Designing a nanobody against a Staphylococcus helix-turn-helix protein

The target is a helix-turn-helix domain-containing protein from Staphylococcus.

Target sequence: METLNNILATNIRVAMAKENISITKLHLITGVARSSITDYRKGAVKQINLANLNKIANALNTKVSSLFLEGDSNGTNNHTTNQSGS

Starting nanobody, numbered sequentially along the chain: QVQLQESGGGLVQPGGSLRLSCSASGSSISGYSMGWYRQALGKQRELVANISSTGITHYIDSVKGRFTISRDNAKNMVYLQMNSLKPEDTAVYFCNAGRYSESDDDDDYDYWGQGTQVTVSS

Predicted complex (target, then binder):
Amino acid sequence: METLNNILATNIRVAMAKENISITKLHLITGVARSSITDYRKGAVKQINLANLNKIANALNTKVSSLFLEGDSNGTNNHTTNQSGS
Amino acid sequence: QVQLQESGGGLVQPGGSLRLSCSASGSSISGYSMGWYRQALGKQRELVANISSTGITHYIDSVKGRFTISRDNAKNMVYLQMNSLKPEDTAVYFCNAGRYSESDDDDDYDYWGQGTQVTVSS
């Protein structure tokens, strides 16, 4: 079962890799604690702080809503209908 | 490995401008997030501006609207245009190159220059 924490973690890692932004840089840009960023990208959060998540999304040039979209990276027949975006 | 060399620092009057340059060698910067940090005497190093590998910029509030970070991947250069300089901008400015890592302690992949002094005399 794909949890919201796992979907969030995957999307954060993908966005960080796309921008080549390290945990340290993300912490310095957002002010979010390094341990919190580590937990987010590992799927280990117990509670989601929406203010911190919004700061992370902005730093990674994405939207909070996009961080919860399940991708089709495994090439399944499941289709996720996404609104167009940049 | 990436080696970074800053230049363009100096003494400037309040309200003046400087352009810092960071020359990279050893590898292309195109795969790196590049940044400028500064350290004033007796203070910890702080972020000033960052530009991601895709060109997304971030600035600390105290420099927003006054400083502009840019990169020229073809020349392997990063710049910091510093306008409307204030005495509180006085610091050693460091260029940084970082790369994404799956490691919890990913600072191991950050590279730093030796720094260039910027002094804004009141």
């Amino acid at each position: 079962m794909e949890t919201l924490n796992n979907i969030l973690a995957t999307n954060i890692r993908v966005a960080m890799a796309k921008e080549n932004i390290s945990i340290t840089k993300l912490h310095l840009i957002t002010g979010v604690a390094r341990s919190s960023i580590t937990d987010y990208r590992k799927g280990a959060v117990k509670q989601i702080n929406l203010a911190n998540l919004n700061k992370i999304a902005n730093a990674l040039n994405t939207k909070v809503s996009s961080l919860f979209l399940e991708g089709d990276s495994n090439g399944t027949n499941n289709h996720t209908t996404n609104q167009s975006g940049s | 490995q990436v080696q970074l060399q800053e230049s363009g620092g100096g003494l400037v009057q309040p309200g003046g401008s400087l352009r810092l340059s960071c020359s990279a060698s050893g590898s292309s910067i195109s795969g790196y997030s590049m940044g400028w940090y500064r350290q004033a005497l007796g203070k910890q190093r702080e972020l000033v501006a960052n530009i991601s590998s895709t060109g997304i910029t971030h600035y600390i509030d105290s420099v927003k609207g006054r400083f502009t970070i840019s990169r020229d991947n073809a020349k392997n250069m990063v710049y910091l245009q510093m306008n409307s300089l204030k005495p509180e901008d006085t610091a050693v400015y460091f260029c940084n190159a970082g790369r994404y890592s799956e490691s919890d302690d990913d600072d191991d992949y950050d590279y730093w220059g030796q720094g260039t002094q910027v002094t804004v005399s009141s």

All structures and binding effects here are predicted by computation; none has been measured.

Round 1. Binder Asn50, in CDR2, hydrogen bonds to target Lys25 and rests against both Lys25 and Ile29. Is the Asn50 to Gln variant predicted to bind worse than the parent sequence, the best design so far? Result: Yes, far worse. No reliable bound structure emerges. Glutamine keeps the amide but adds a carbon, which may push it past its lysine partner.

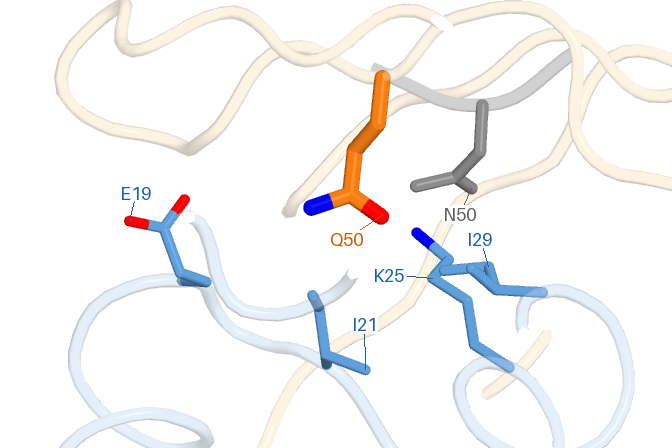
Asn50 to Gln near target Lys25 and Ile29, with the old side chain gray, the new one orange and target residues blue. These views use one predicted model apiece and draw its polar contacts as dashes; the text follows the consensus of the predictions, so the two can differ.

Round 2. Binder Ser52, in CDR2, hydrogen bonds to target Glu19 and touches Ile21. Does Ser52 to Arg compromise predicted binding? Result: Yes, severely. The variant cannot be placed on the target with confidence. Arginine could in principle pair with Glu19, but is probably too long for the serine's position.

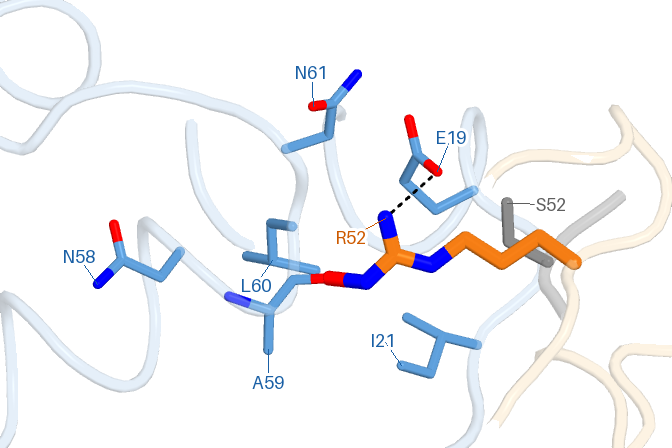
Ser52 to Arg, with target Glu19, Ile21 and Asn61.

Round 3. Binder Gly98, in CDR3, only grazes target Asn20 and Lys25. Does Gly98 to Leu leave predicted binding better or worse? Result: Far worse. The model finds no convincing complex. A bulky, greasy side chain likely suits these polar neighbours poorly.

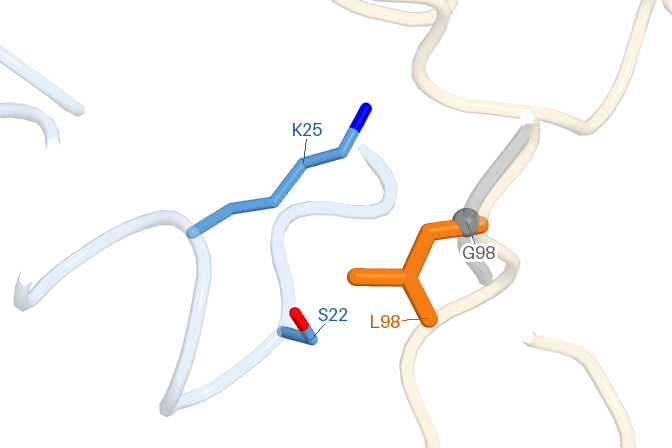
Gly98 to Leu, laid onto the parent's pose beside target Ser22 and Lys25.

Round 4. Binder Ser33, in CDR1, lies against target Lys25 and makes a backbone hydrogen bond with it. Is the Ser33 to Asn variant expected to bind worse? Result: Yes, much worse. Its placement is uncertain. Asparagine is still polar, but its extra bulk may crowd the lysine.

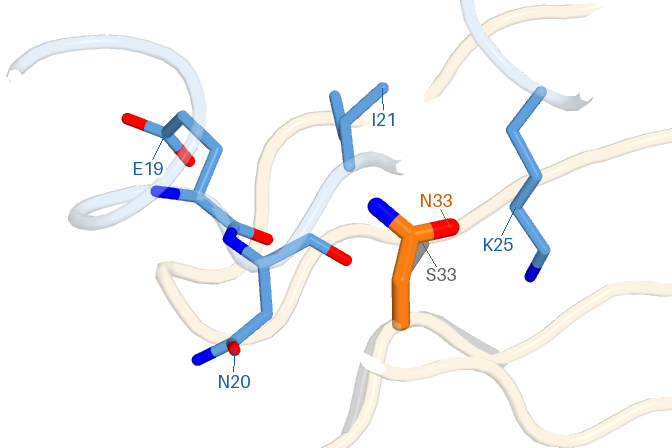
Ser33 to Asn, overlaid on the parent's pose near target Asn20 and Lys25.

Round 5. Binder Ser53, in CDR2, hydrogen bonds to the backbone of target Lys18 and Glu19, and also to Asn20. Does Ser53 to Val weaken predicted binding? Result: Yes, it does. Valine keeps only contact and a backbone hydrogen bond with Glu19, and binder Ser52 and Thr54 lose their bonds to that residue. A new contact between binder Tyr37 and target Lys25 does not compensate. A branched side chain without a hydroxyl seems to unsettle this network.

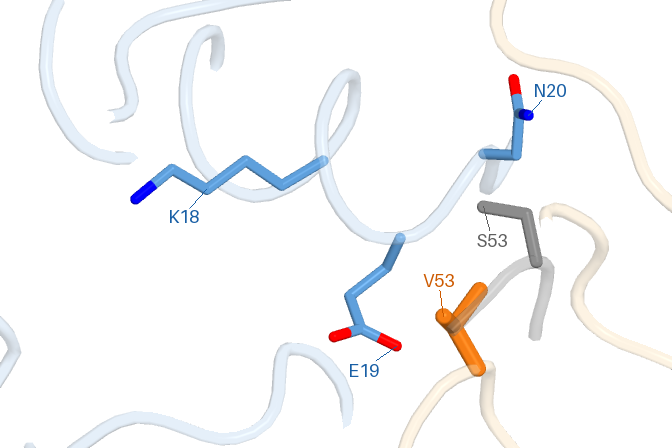
Ser53 to Val, facing target Lys18, Glu19 and Asn20.

Round 6. Binder Gly31, in CDR1, makes a backbone hydrogen bond to target Asn20. Is predicted binding better or worse with Gly31 to Ile? Result: Neither; it looks about equal. Isoleucine only brushes Asn20 and the bond disappears, suggesting that this contact contributes little. The parent sequence keeps its glycine.

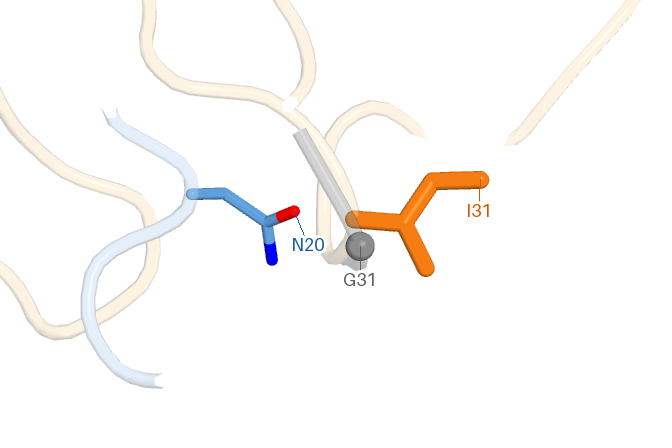
Gly31 to Ile, next to target Asn20.

Round 7. Back at binder Ser33, which touches target Lys25, is the Ser33 to Asp variant predicted to bind worse? Result: Yes, worse. An acid beside a lysine looks attractive, yet no dependable complex is obtained. As with asparagine, the larger side chain may fit badly.

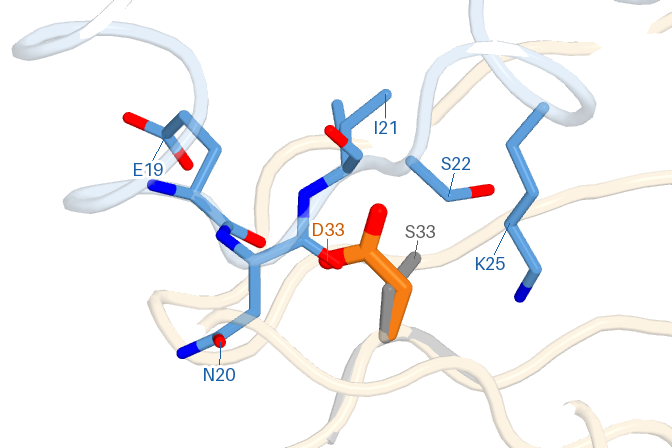
Ser33 to Asp, set on the parent's pose near target Ser22 and Lys25.

Round 8. Ser33 to Gly removes the binder side chain that leans on target Lys25. Does it compromise predicted binding? Result: Yes, binding is expected to weaken. The backbone hydrogen bond survives, but the packing against Lys25 goes. Binder Ser53 also loses its bond to target Lys18 and its packing on Asn20. The serine apparently fills a small space and helps seat the neighbouring loop.

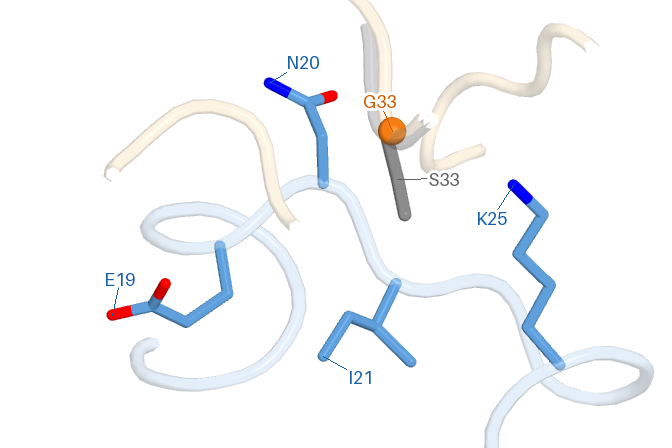
Ser33 to Gly, with target Glu19, Asn20 and Lys25.

Round 9. Binder Asp107, in CDR3, hydrogen bonds to target Thr24. Does Asp107 to Val make predicted binding better or worse? Result: Worse. Valine's side chain cannot accept a hydrogen bond and finds no lasting target contact. Binder Ser103 also loses its backbone bond to target Arg41, so the aspartate may help position this stretch of CDR3.

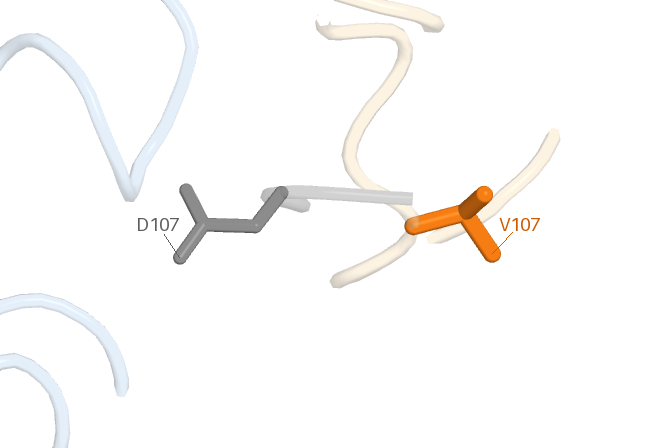
Asp107 to Val, with the old binder laid onto the new pose and no target residue close enough to draw.

Round 10. Binder Tyr100, in CDR3, lies across target Met16, Ala17 and Asn20, with a backbone hydrogen bond to Asn20. Is the Tyr100 to Arg variant expected to bind worse? Result: Yes, far worse. No trustworthy binding arrangement appears. The substitution removes a ring from a partly nonpolar patch and brings positive charge near target Arg13 and Arg41, and either change could be costly.

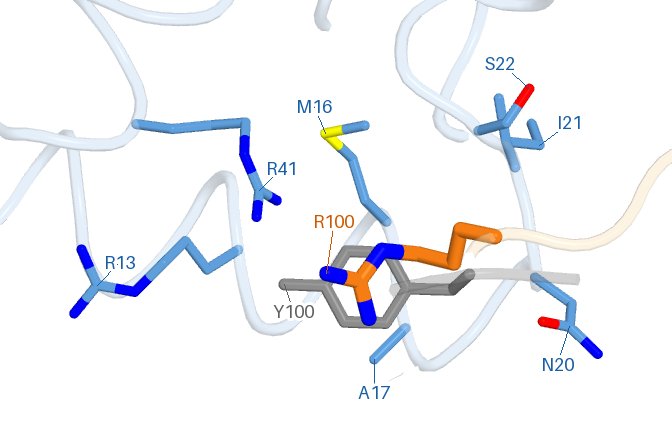
Tyr100 to Arg among target Arg13, Met16, Ala17, Asn20 and Arg41.

Round 11. Ser33 to Ile puts a branched hydrocarbon where the binder's serine meets target Lys25. Does it compromise predicted binding? Result: Yes, greatly. Again the model cannot settle on a complex. With three larger residues and one smaller one all faring worse, the site appears to be sized for serine.

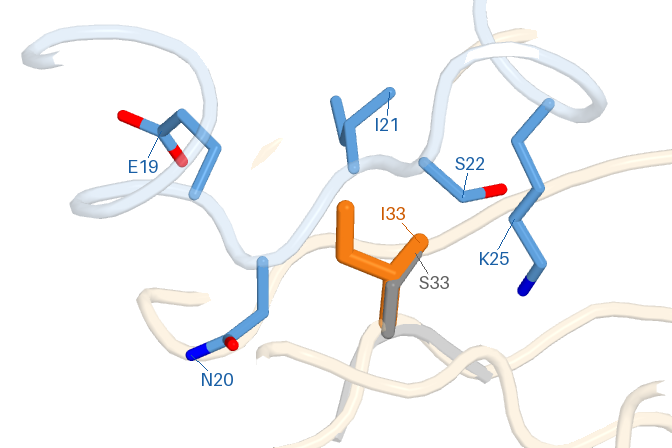
Ser33 to Ile, superimposed on the parent's pose near target Ile21 and Lys25.

Round 12. Binder Ser52 bonds to target Glu19 and touches Ile21. Is predicted binding better or worse with Ser52 to Tyr? Result: Worse. Tyrosine contacts target Ile21, Ala59 and Asn61 and bonds to the Ala59 backbone. Binder Tyr37 reaches target Lys25, and binder Asp110 bonds to target Ser22. However, position 52 lets go of Glu19, and binder Ser53 loses its bonds to the Lys18 and Glu19 backbone. Like arginine, tyrosine is probably too large to preserve this close fit.

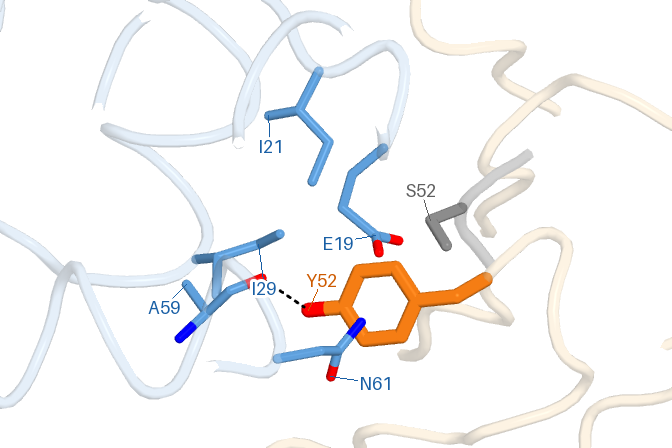
Ser52 to Tyr, with target Glu19, Ile21, Ala59 and Asn61.

Round 13. Binder Gly98 makes only glancing contact with target Asn20 and Lys25. Is the Gly98 to Asp variant predicted to bind worse? Result: No, better, and it becomes the parent sequence. Aspartate lies against Lys25, forms a salt bridge with it and hydrogen bonds to target Ser22, while binder Arg99 now meets Asn20. These gains seem to outweigh the loss of binder Ser33's backbone bond to Lys25, Ser101's to target Arg41, and His58's packing on target Ala59. The contrast with leucine suggests that this space rewards matching charge and polarity.

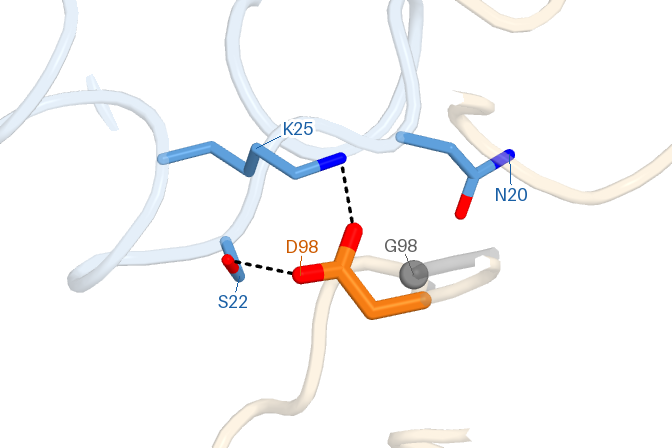
Gly98 to Asp, beside target Asn20, Ser22 and Lys25.

Round 14. Binder Ile56, in CDR2, rests on target Asn61. Does Ile56 to Phe compromise predicted binding relative to the Asp98 parent? Result: No, it is an improvement, and it is carried forward. Phenylalanine covers target Ala59 as well as Asn61, and binder Thr54 gains contact with target Lys18. The broad ring probably buries more surface without displacing the nearby hydrogen bonds.

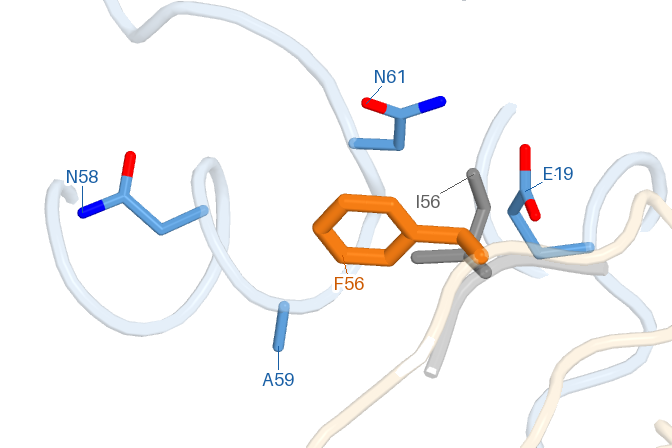
Ile56 to Phe, near target Ala59 and Asn61.

Round 15. In the current parent, binder Ser53 bonds to the backbone of target Lys18 and Glu19 and touches Asn20. Does Ser53 to Thr leave predicted binding better or worse? Result: Far worse. Threonine keeps all those contacts. Binder Ser52 leaves target Ile21 and Arg99 leaves Asn20, while binder Tyr100 reaches Ile21 and Ser33 regains its bond to Lys25. These small shifts do not explain so large a drop. Threonine and valine both branch close to the backbone, which this position may tolerate poorly.

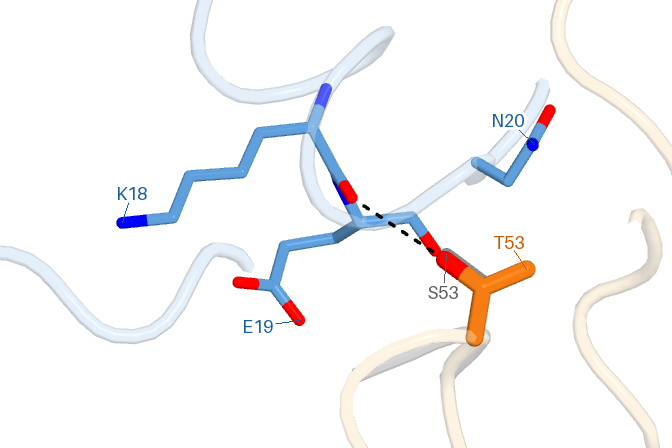
Ser53 to Thr, facing target Lys18, Glu19 and Asn20.

Round 16. Binder His58, in CDR2, sits against target Ile29. Is the His58 to Trp variant expected to bind worse? Result: No, better, and the substitution is kept. Tryptophan stays on Ile29, while binder Leu47 and Asn50 lose contact with it. Binder Tyr37 and Leu47 now press on target Lys25, and Asp98's salt bridge to that lysine is reinforced. The larger ring plausibly covers the nonpolar isoleucine better and lets its neighbours settle around Lys25.

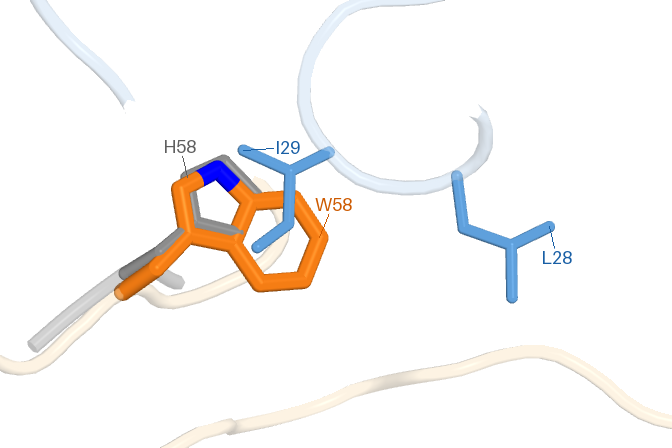
His58 to Trp, by target Leu28 and Ile29.

The best design overall carries Gly98 to Asp, Ile56 to Phe and His58 to Trp. It is predicted to bind far better than the starting nanobody, although confidence in its modelled interface is only moderate.

Final sequence: QVQLQESGGGLVQPGGSLRLSCSASGSSISGYSMGWYRQALGKQRELVANISSTGFTWYIDSVKGRFTISRDNAKNMVYLQMNSLKPEDTAVYFCNADRYSESDDDDDYDYWGQGTQVTVSS

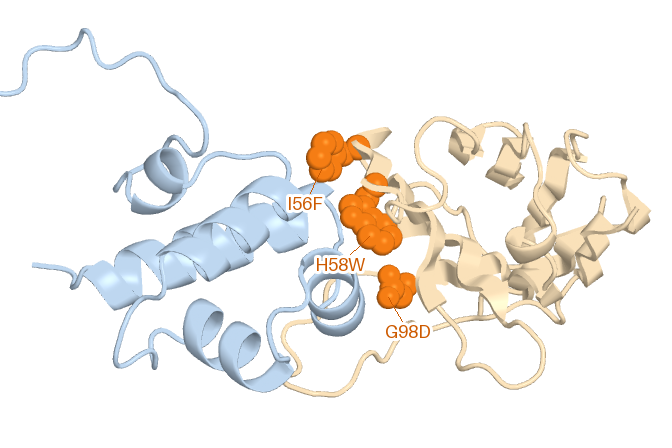
The whole final complex, with the target pale blue, the binder pale orange and the three substituted side chains as orange spheres.

What does this target want from a binder? The predictions favor surrounding target Lys25 with an acid at binder position 98, short amides at 50 and 96, and packing from framework Tyr37 and Leu47, with serine retained at 33. Along target Lys18 to Asn20, they favor small hydroxyl side chains: serines at binder positions 52 and 53, backed by Thr54.

Aromatic rings are favored at binder position 56 over target Ala59 and Asn61, at 58 over Ile29, and at 100 over Met16 and Ala17. Binder Asp104, untested by substitution, pairs with target Arg41 and Lys42. Aspartate is preferred to valine at 107, although its bond to target Thr24 is not seen in the final model.

The predictions argue against added bulk at binder positions 33, 50 and 52, glycine at 33, branching at 53, a greasy side chain at 98 and arginine at 100. A nearby opposite charge appears to help only where the side chain also fits.